The starting design is a nanobody that rests all three CDR loops on a mostly helical patch of its target, 2-amino-4-hydroxy-6-hydroxymethyldihydropteridine diphosphokinase from Chloroflexota.

Starting nanobody: EVQLVESGGGVVQPGGSLRLSCAASGFLLRFYTGYWYRQAAGIERELIAAINFLGNIGYVDSVKGRFTISRDNSENTMYLQMNSLRAEDTGLYYCARSPGFSINPLLGPEPESWGQGTLVTVSS

Target: MQNDRCHSKKVSTINISTNIYVGLGSNIGDRFSNITNATQMLRKLADTLTSSKLYETTPYGFSKQPAFLNSVCKLSTQLTPWLFLHYVKGIEKNLQRHKVFTNSPRTIDLDILMWGDIVLESQLLTIPHPRFHERMFVLDPLFEISQTLVHPLLNLTVGEMRQAVQKKEALEVRSSPVCVFQ

Predicted structure:
């Protein structure tokens, strides 16, 4: 048992894939291509990747910003959260084709929503993402691909979180339609 | 432990070929930008080829068309196939890695980890 390495002295390194969820958003330029290109780059960081459909949302109120396209990816990865964040920031930077002005809209936003059951809070990275459970533009695509996923702090499924947001929105403002592209 | 180990160096005649290997351990090479550098006597170490996690490949002009970088993710190994070797290709060849990337991998981040090098001698 202790010394029965009959084949090799090489220690087997088990790289365990963790299921993670990433939100994608774009509201400037060719939003479809921005999300598609970002998704293809994310696929290179993953053993598997499942993407939701694209959802379009319009800002409420007096905002002059263009409508967002949003999606969510479920992917499995052997990267650490910090190394993955490094690549996420690199993808965002590399997809910005125009000079960035102060307060400019972003070509692509990538947010780490959940990392298995991990809870991490730091200045640079907070997991689960602190606000996704309040955002229908995340919960709709997330519901599409992982309805029963459980938030590790709230102990609510994605379906329950989505229902809570739907109830709150019905009390405050009549719902805005979500445009779903296929 | 993070390790990069080069092999495949040796003595070869001008016009010959060699294949260098860079075996990685302690990390998955496919997630990093991989580099080949060389250092000739009296010259600074120079980048000659790179491959990033997207699979984009770059070569400096002096080796373009003669050298081929590749990666085998199942073996966690990066390669440099060197053909049509010249006397000026003589030197120590290092593999290296960096977290992060650039779309043009020759403009990628500076290496954080290096191998020990393998000697290539091209002489008649």
């Amino acid at each position: 048992m202790q010394n029965d390495r009959c084949h090799s002295k090489k220690v087997s390194t088990i790289n365990i894939s963790t299921n993670i969820y990433v939100g994608l958003g774009s509201n400037i330029g060719d939003r479809f291509s921005n999300i598609t290109n970002a998704t293809q780059m994310l696929r290179k960081l993953a053993d598997t990747l499942t993407s939701s459909k694209l959802y379009e949302t319009t800002p409420y109120g007096f905002s002059k910003q263009p409508a967002f396209l949003n999606s969510v990816c479920k992917l499995s990865t052997q990267l650490t959260p910090w190394l993955f964040l490094h690549y996420v920031k690199g993808i965002e930077k590399n997809l910005q084709r125009h000079k960035v002005f102060t307060n400019s809209p972003r070509t692509i936003d990538l947010d780490i929503l959940m990392w298995g059951d991990i809870v991490l809070e730091s200045q640079l990275l907070t997991i689960p993402h602190p606000r996704f459970h309040e955002r229908m533009f995340v919960l709709d695509p997330l519901f599409e691909i992982s309805q029963t996923l459980v938030h590790p702090l709230l102990n609510l499924t994605v379906g329950e979180m989505r229902q809570a947001v739907q109830k709150k929105e019905a009390l405050e403002v009549r719902s805005s339609p979500v445009c779903v592209f296929q | 432990e993070v390790q990069l180990v080069e092999s495949g160096g040796g003595v070869v005649q001008p016009g010959g070929s060699l294949r260098l290997s860079c075996a990685a351990s302690g990390f998955l090479l496919r997630f990093y930008t991989g580099y080949w550098y060389r250092q000739a006597a009296g010259i600074e170490r120079e980048l000659i080829a790179a491959i990033n996690f997207l699979g984009n490949i770059g070569y400096v002009d002096s080796v373009k068309g003669r050298f081929t970088i590749s990666r085998d993710n199942s073996e966690n190994t990066m390669y440099l196939q060197m053909n049509s070797l010249r006397a000026e290709d003589t030197g120590l060849y290092y593999c290296a890695r960096s977290p992060g990337f650039s779309i043009n991998p020759l403009l990628g981040p500076e290496p954080e980890s290096w191998g020990q090098g393998t000697l290539v001698t091209v002489s008649s």

All structures and changes in binding here are predictions, not measurements. Numbering runs sequentially along each chain, without an antibody scheme.

In CDR1, Leu28 lies against target Gln78, Arg30 forms a salt bridge with target Asp47, Phe31 covers target Leu45 and Leu79, and Tyr32 meets target Leu83. In CDR2, Phe53 and Leu54 span target Met41, Lys44, Leu45 and Tyr87. In CDR3, Phe101 and Ile103 follow the target helix from Tyr87 to Asn94. Each trial makes replacements in the incumbent, the best nanobody so far.

## Trial 1

What does p.Gly100Phe/p.Phe101Leu do to the starting design?

The modelled interface deteriorates. In the incumbent, the Gly100 backbone hydrogen-bonds to target Tyr87, and Phe101 lies over target Tyr87, Gly90, Ile91 and Asn94. The variant cannot be placed reliably, so contacts do not explain the loss.

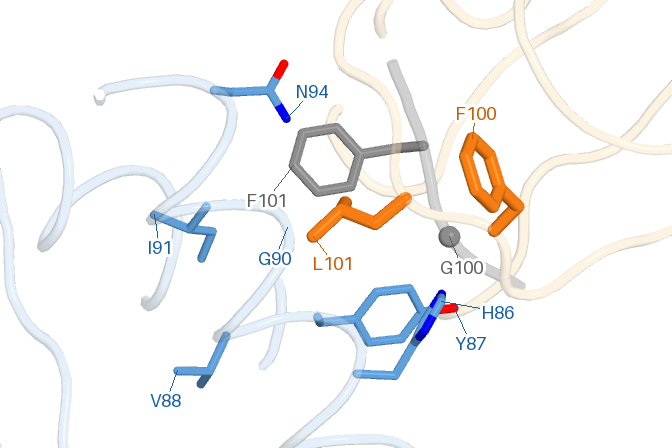
p.Gly100Phe/p.Phe101Leu near target Tyr87, Gly90 and Asn94, with old side chains gray, new ones orange and target residues blue. Only one of the repeated predictions is pictured each time, with dashes for its possible hydrogen bonds; the text counts only contacts that most of the models share.

## Trial 2

How does p.Pro99Thr fare in CDR3?

It is predicted to be advantageous and is carried forward. Both residues only graze target Leu83, His86 and Tyr87, so contacts offer no explanation. Removing proline's backbone constraint may let the loop settle more comfortably.

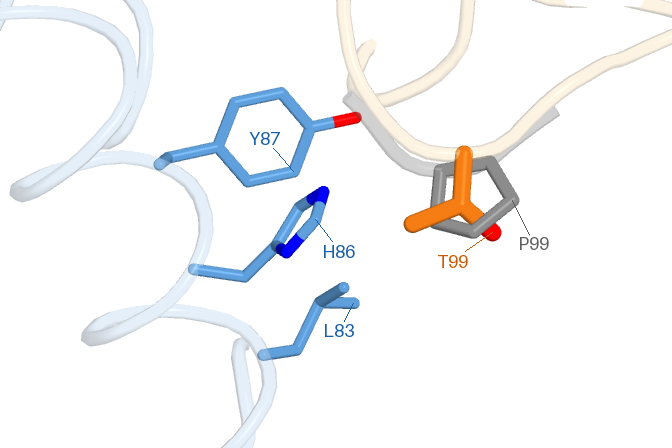
p.Pro99Thr beside target Leu83, His86 and Tyr87.

## Trial 3

What follows from p.Leu28Ile/p.Arg30Leu in CDR1?

By the model, this variant is far less likely to bind. It has no dependable pose. Leucine cannot reproduce Arg30's salt bridge to target Asp47, a plausible cost, though reshaping residue 28 beside target Gln78 may also matter.

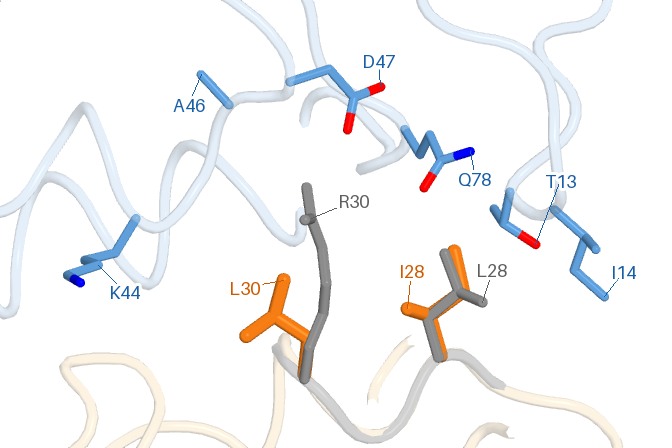
p.Leu28Ile/p.Arg30Leu laid onto the incumbent's pose, near target Asp47 and Gln78.

## Trial 4

How does p.Phe31Tyr/p.Phe101Arg/p.Ile103Arg compare?

It is far inferior by the score, and its placement is uncertain. A hydroxyl is added to the ring that meets target Leu45, Gln78 and Leu79, while two charges replace hydrophobic groups along the target helix bearing Asn94. The combined polarity may be too much, but no single replacement can be blamed.

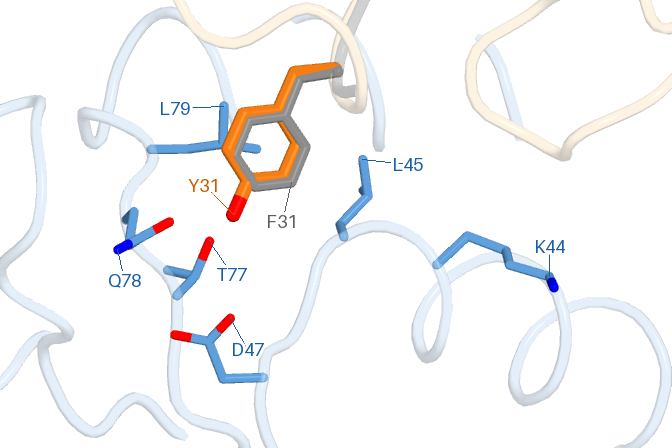
p.Phe31Tyr overlaid on the incumbent's pose, beside target Leu45, Gln78 and Leu79.

## Trial 5

What happens with p.Tyr32Phe/p.Ser102Asp/p.Ile103Phe?

The modelled interface improves, and all three enter the incumbent. Phe32 settles against target Leu83, which Tyr32 only brushes in the preceding design. Asp102 forms a salt bridge with target Arg97, where serine has no lasting partner. While Ile103 reaches only target Asn94, Phe103 also covers target Met41 and Leu95 and hydrogen-bonds through its backbone to that asparagine. Any of these gains could contribute.

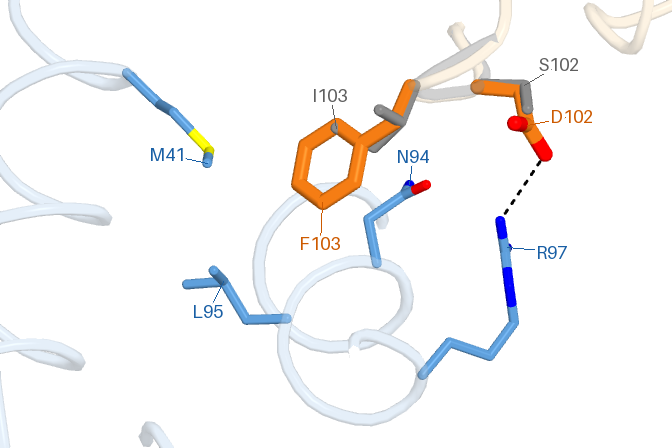
p.Ser102Asp/p.Ile103Phe near target Met41, Asn94, Leu95 and Arg97, with the old binder laid onto the new pose.

## Trial 6

What does an acidic side chain, p.Phe103Asp, do?

It is predicted to be severely damaging. Asp103 hydrogen-bonds to target Asn94 and His98 but gives up the ring's packing against target Met41 and Leu95. Nearby, Thr99 gains a backbone hydrogen bond to target His86 as Gly100 loses its own to target Tyr87. Polar contacts seem a poor trade for hydrophobic cover here.

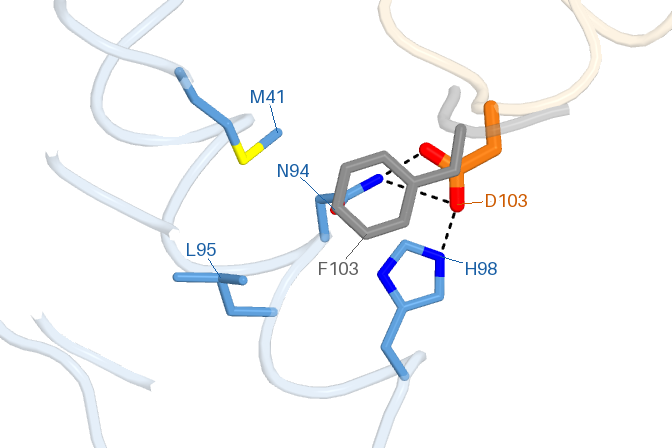
p.Phe103Asp among target Met41, Asn94, Leu95 and His98.

## Trial 7

Where does p.Leu28Asn/p.Leu54Phe leave the design?

The variant is much less likely to bind, by the model. In the incumbent, Leu28 touches target Gln78, and Leu54 fits against target Met41 and Lys44. Polarity at the first position or bulk at the second could be responsible, but no trustworthy pose emerges to tell.

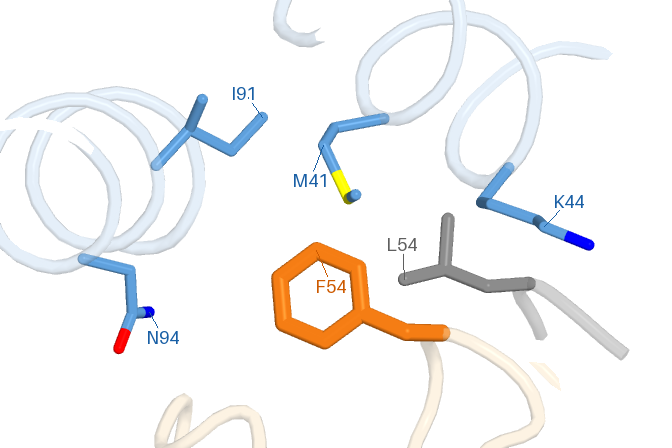
p.Leu54Phe near target Met41, Lys44 and Ile91.

## Trial 8

What is the effect of p.Arg30Thr/p.Gly100Glu?

The modelled interface deteriorates sharply. Thr30 loses the salt bridge to target Asp47 and finds no other partner. Glu100 leans on target His86 but lacks glycine's backbone hydrogen bond to target Tyr87. The new contact apparently fails to offset the losses.

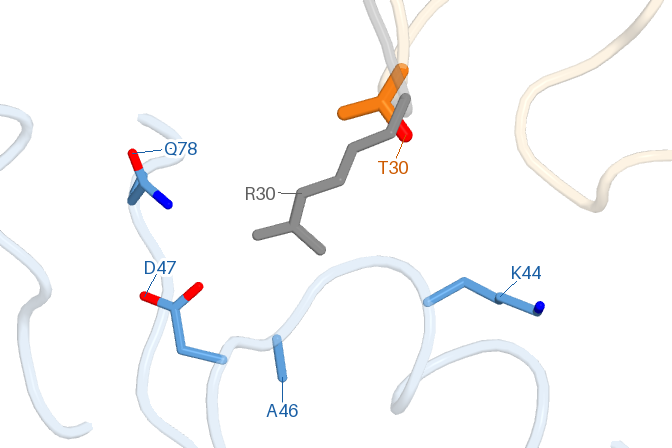
p.Arg30Thr near target Ala46, Asp47 and Gln78.

## Trial 9

How does p.Phe101Arg behave alone?

It is predicted to be tolerated, with about the same result as the incumbent, which keeps Phe101. Arginine still lies along target Tyr87 and Gly90, trading packing against target Ile91 and Asn94 for contact with target His86 and hydrogen bonds to His86 and Asn94. Thr99 also bonds to that histidine, while Phe53 leaves target Lys44 and Gly100 releases target Tyr87. Gains and losses seem to cancel.

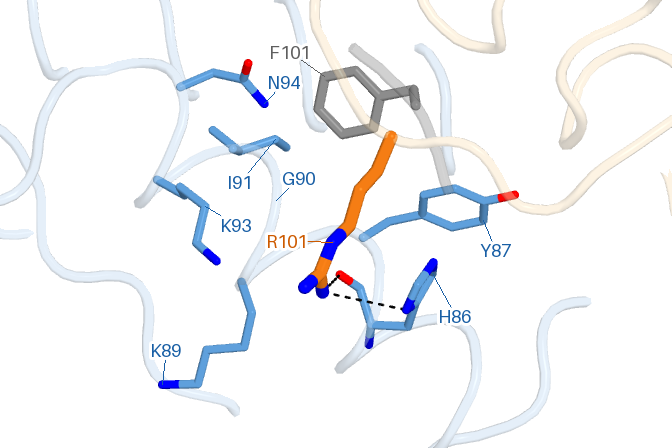
p.Phe101Arg along target His86, Tyr87, Gly90 and Asn94.

## Trial 10

What comes of p.Gly100Phe/p.Ser113Asp?

The pair is superior by the score and is kept. Phe100 loses the backbone hydrogen bond to target Tyr87 and only skims target His86, while residue 113 has no steady target contact in either form. The benefit may be indirect: Phe53 now reaches target Ile91 and the Thr99 backbone bonds to target His86, although Phe101 leaves target Asn94. Neither replacement can take sole credit.

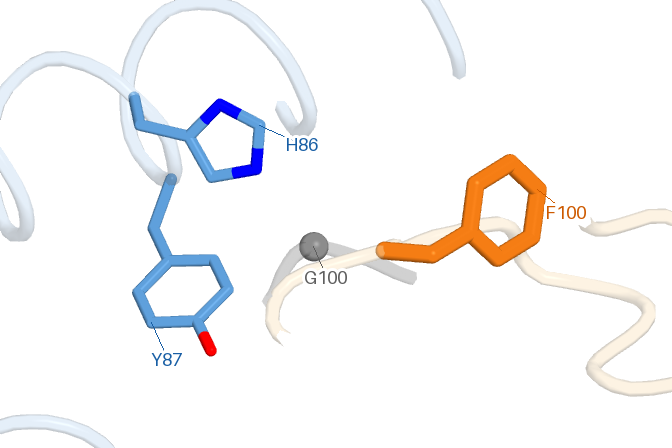
p.Gly100Phe beside target His86 and Tyr87.

## Trial 11

What do two glycines, p.Ser98Gly/p.Phe103Gly, do to CDR3?

They are predicted to be highly damaging and leave the pose unresolved. Ser98 has only a glancing contact with target Tyr87, whereas Phe103 covers target Met41, Asn94, Leu95 and His98. Losing the ring is a likely cost, and a floppier loop may add to it.

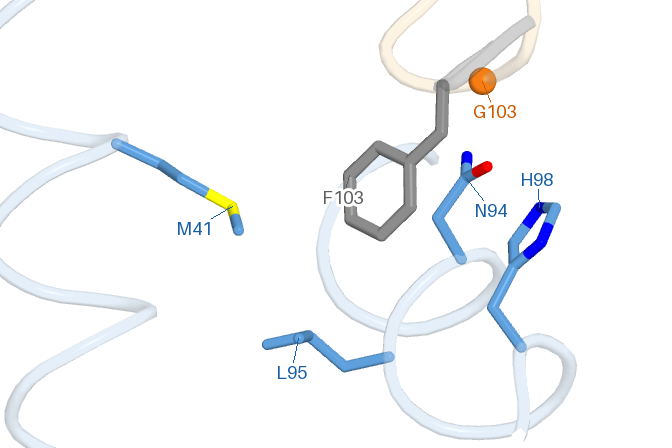
p.Phe103Gly laid onto the incumbent's pose, near target Met41, Asn94, Leu95 and His98.

## Trial 12

How does a positive charge, p.Phe103Arg, compare?

By the score, it is far inferior. Of the ring's partners, arginine keeps only target His98. Phe101 regains target Asn94, but Phe32 and Thr99 come off target Leu83, and Phe53 off target Ile91. This suggests that the ring helps seat the other loops too.

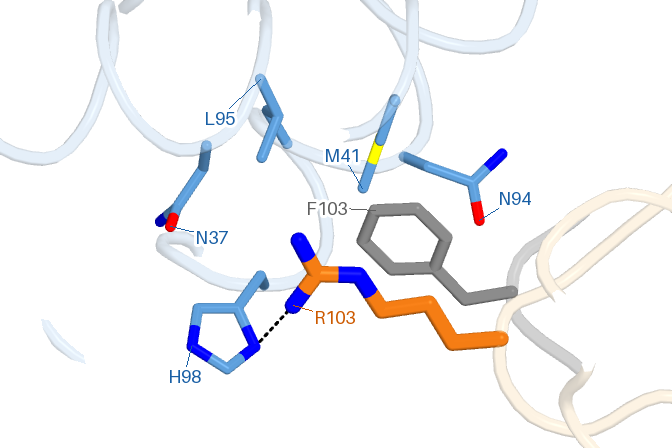
p.Phe103Arg near target Met41, Leu95 and His98.

## Trial 13

What results from p.Leu54Glu/p.Thr99Ile?

The modelled interface deteriorates greatly, and the nanobody shifts position. Glu54 lacks leucine's contacts with target Met41 and Lys44, and Ile99 lacks threonine's with target Leu83 and His86. Phe53 and Phe103 also lose target Ile91 and Leu95, respectively. Either the new charge or the larger CDR3 side chain could drive the shift.

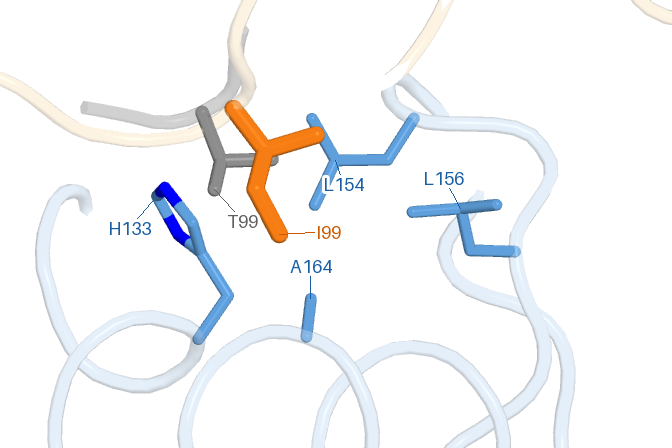
p.Thr99Ile with the old binder laid onto the new pose, showing target His133, Leu154, Leu156 and Ala164.

## Trial 14

How does p.Phe31Tyr/p.Phe53Lys/p.Thr99Asn, one replacement per loop, fare?

The model makes it far less likely to bind and gives it no reliable placement. In the incumbent, Phe31 and Phe53 share target Leu45 and reach target Leu79 and Ile91, respectively, while Thr99 touches target Leu83. More polar side chains probably suit this hydrophobic surface poorly, though their effects cannot be separated.

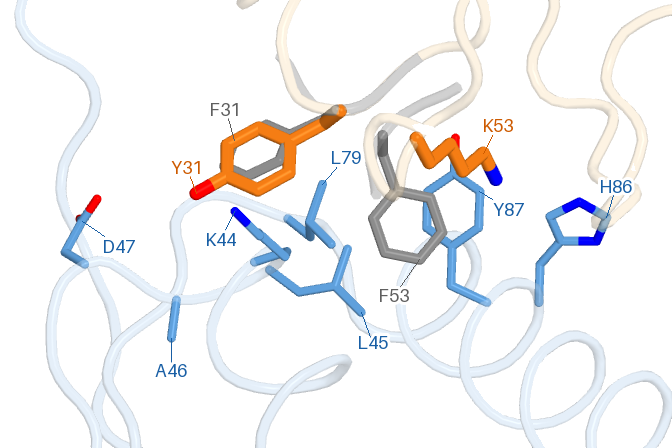
p.Phe31Tyr/p.Phe53Lys overlaid on the incumbent's pose, near target Leu45, Leu79 and Tyr87.

## Trial 15

What does p.Arg30Asn do by itself?

It is inferior by the score. The shorter, neutral asparagine loses the salt bridge to target Asp47, and Phe53 slips off target Ile91. This single replacement supports the inference that the charge pair is useful, in keeping with trials 3 and 8.

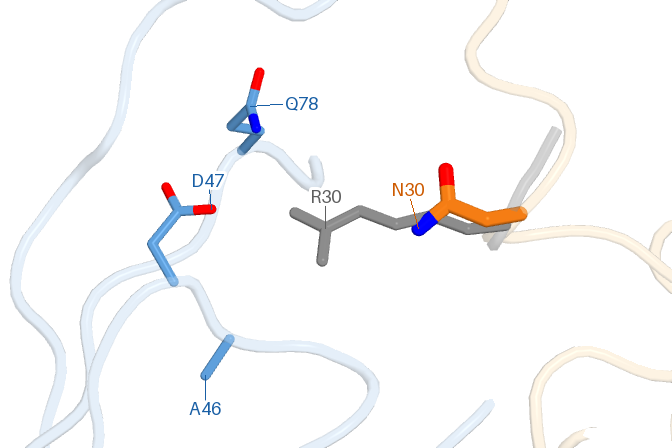
p.Arg30Asn near target Ala46, Asp47 and Gln78.

## Trial 16

What about an aliphatic side chain, p.Phe103Leu?

The variant is less likely to bind, by the model. Leucine retains the packing and backbone hydrogen bond with target Asn94 but misses target Met41, Leu95 and His98. Phe101 picks up target Asn94 as Phe53 loses target Ile91. Hydrophobicity seems insufficient without the ring's reach.

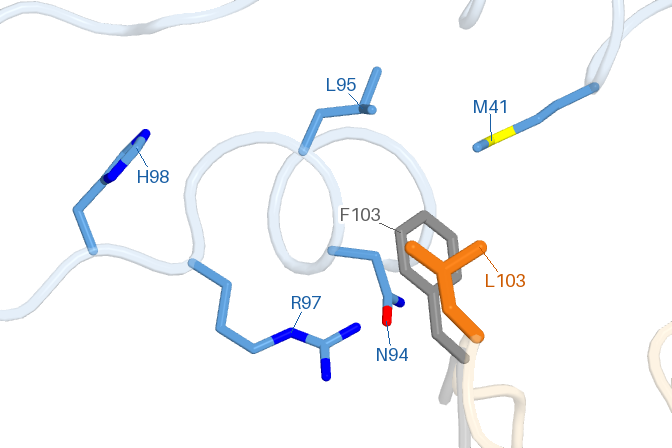
p.Phe103Leu among target Met41, Asn94, Leu95 and His98.

## Trial 17

How does p.Phe32Tyr/p.Phe103Arg turn out?

It is predicted to be strongly damaging. Tyr32 preserves contact with target Leu83, but Arg103 engages only target Asn94, and Phe53 again loses target Ile91. Given trial 12, the arginine probably suffices to explain the decline.

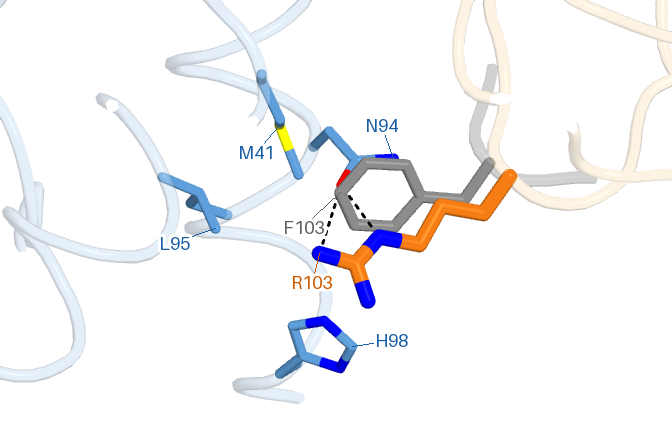
p.Phe103Arg beside target Met41, Asn94, Leu95 and His98.

## Trial 18

What happens with p.Thr99Pro/p.Phe103Val?

The modelled interface deteriorates steeply. Pro99 makes backbone hydrogen bonds to target His86 and Tyr87 but leaves target Leu83. Val103 holds only target Asn94, and Phe53 parts from target Ile91. Both replacements shed hydrophobic contact, so both may contribute.

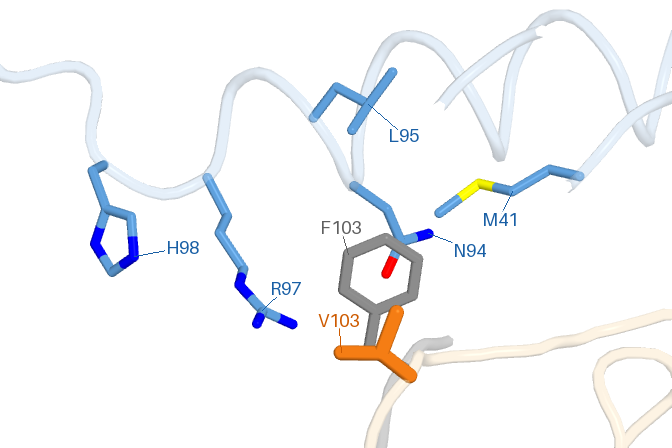
p.Phe103Val near target Met41, Asn94, Leu95 and His98.

## The resulting design

The best design carries p.Tyr32Phe/p.Pro99Thr/p.Gly100Phe/p.Ser102Asp/p.Ile103Phe/p.Ser113Asp, from trials 2, 5 and 10. It is far superior to the start by the score, and its interface is predicted with confidence.

Final nanobody: EVQLVESGGGVVQPGGSLRLSCAASGFLLRFFTGYWYRQAAGIERELIAAINFLGNIGYVDSVKGRFTISRDNSENTMYLQMNSLRAEDTGLYYCARSTFFDFNPLLGPEPEDWGQGTLVTVSS

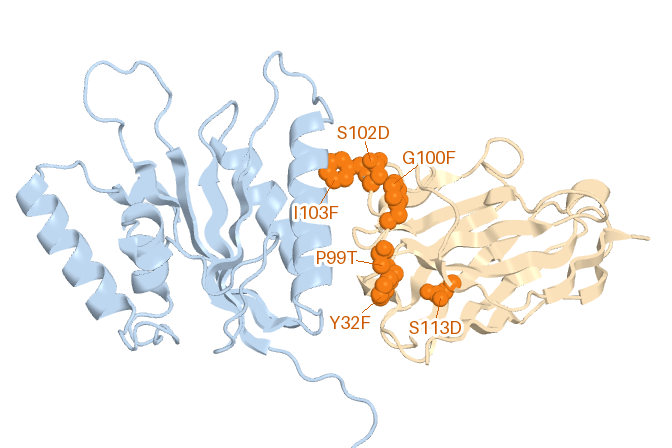
The whole final complex, with the target pale blue, the binder pale orange and side chains that differ from the start as orange spheres.

## What does this target want from a binder?

The predictions favor a hydrophobic centre flanked by salt bridges. Phe31, Phe32, Phe53 and Leu54 cover target Met41, Leu45, Leu79, Leu83, Tyr87 and Ile91, although none of these binder positions is varied alone. Arg30 pairs with target Asp47 and Asp102 with target Arg97, and only the first has support from a single replacement.

The clearest preference is for phenylalanine at binder position 103, spanning target Met41, Asn94, Leu95 and His98. Threonine is favored over proline at 99, while 101 accepts phenylalanine or arginine along the target helix. Phe100 and Asp113 are favored as a pair, despite little direct contact.

The predictions argue against smaller or charged side chains at 103, against removing Arg30 and, less certainly, against adding polarity at 31, 53 or 54.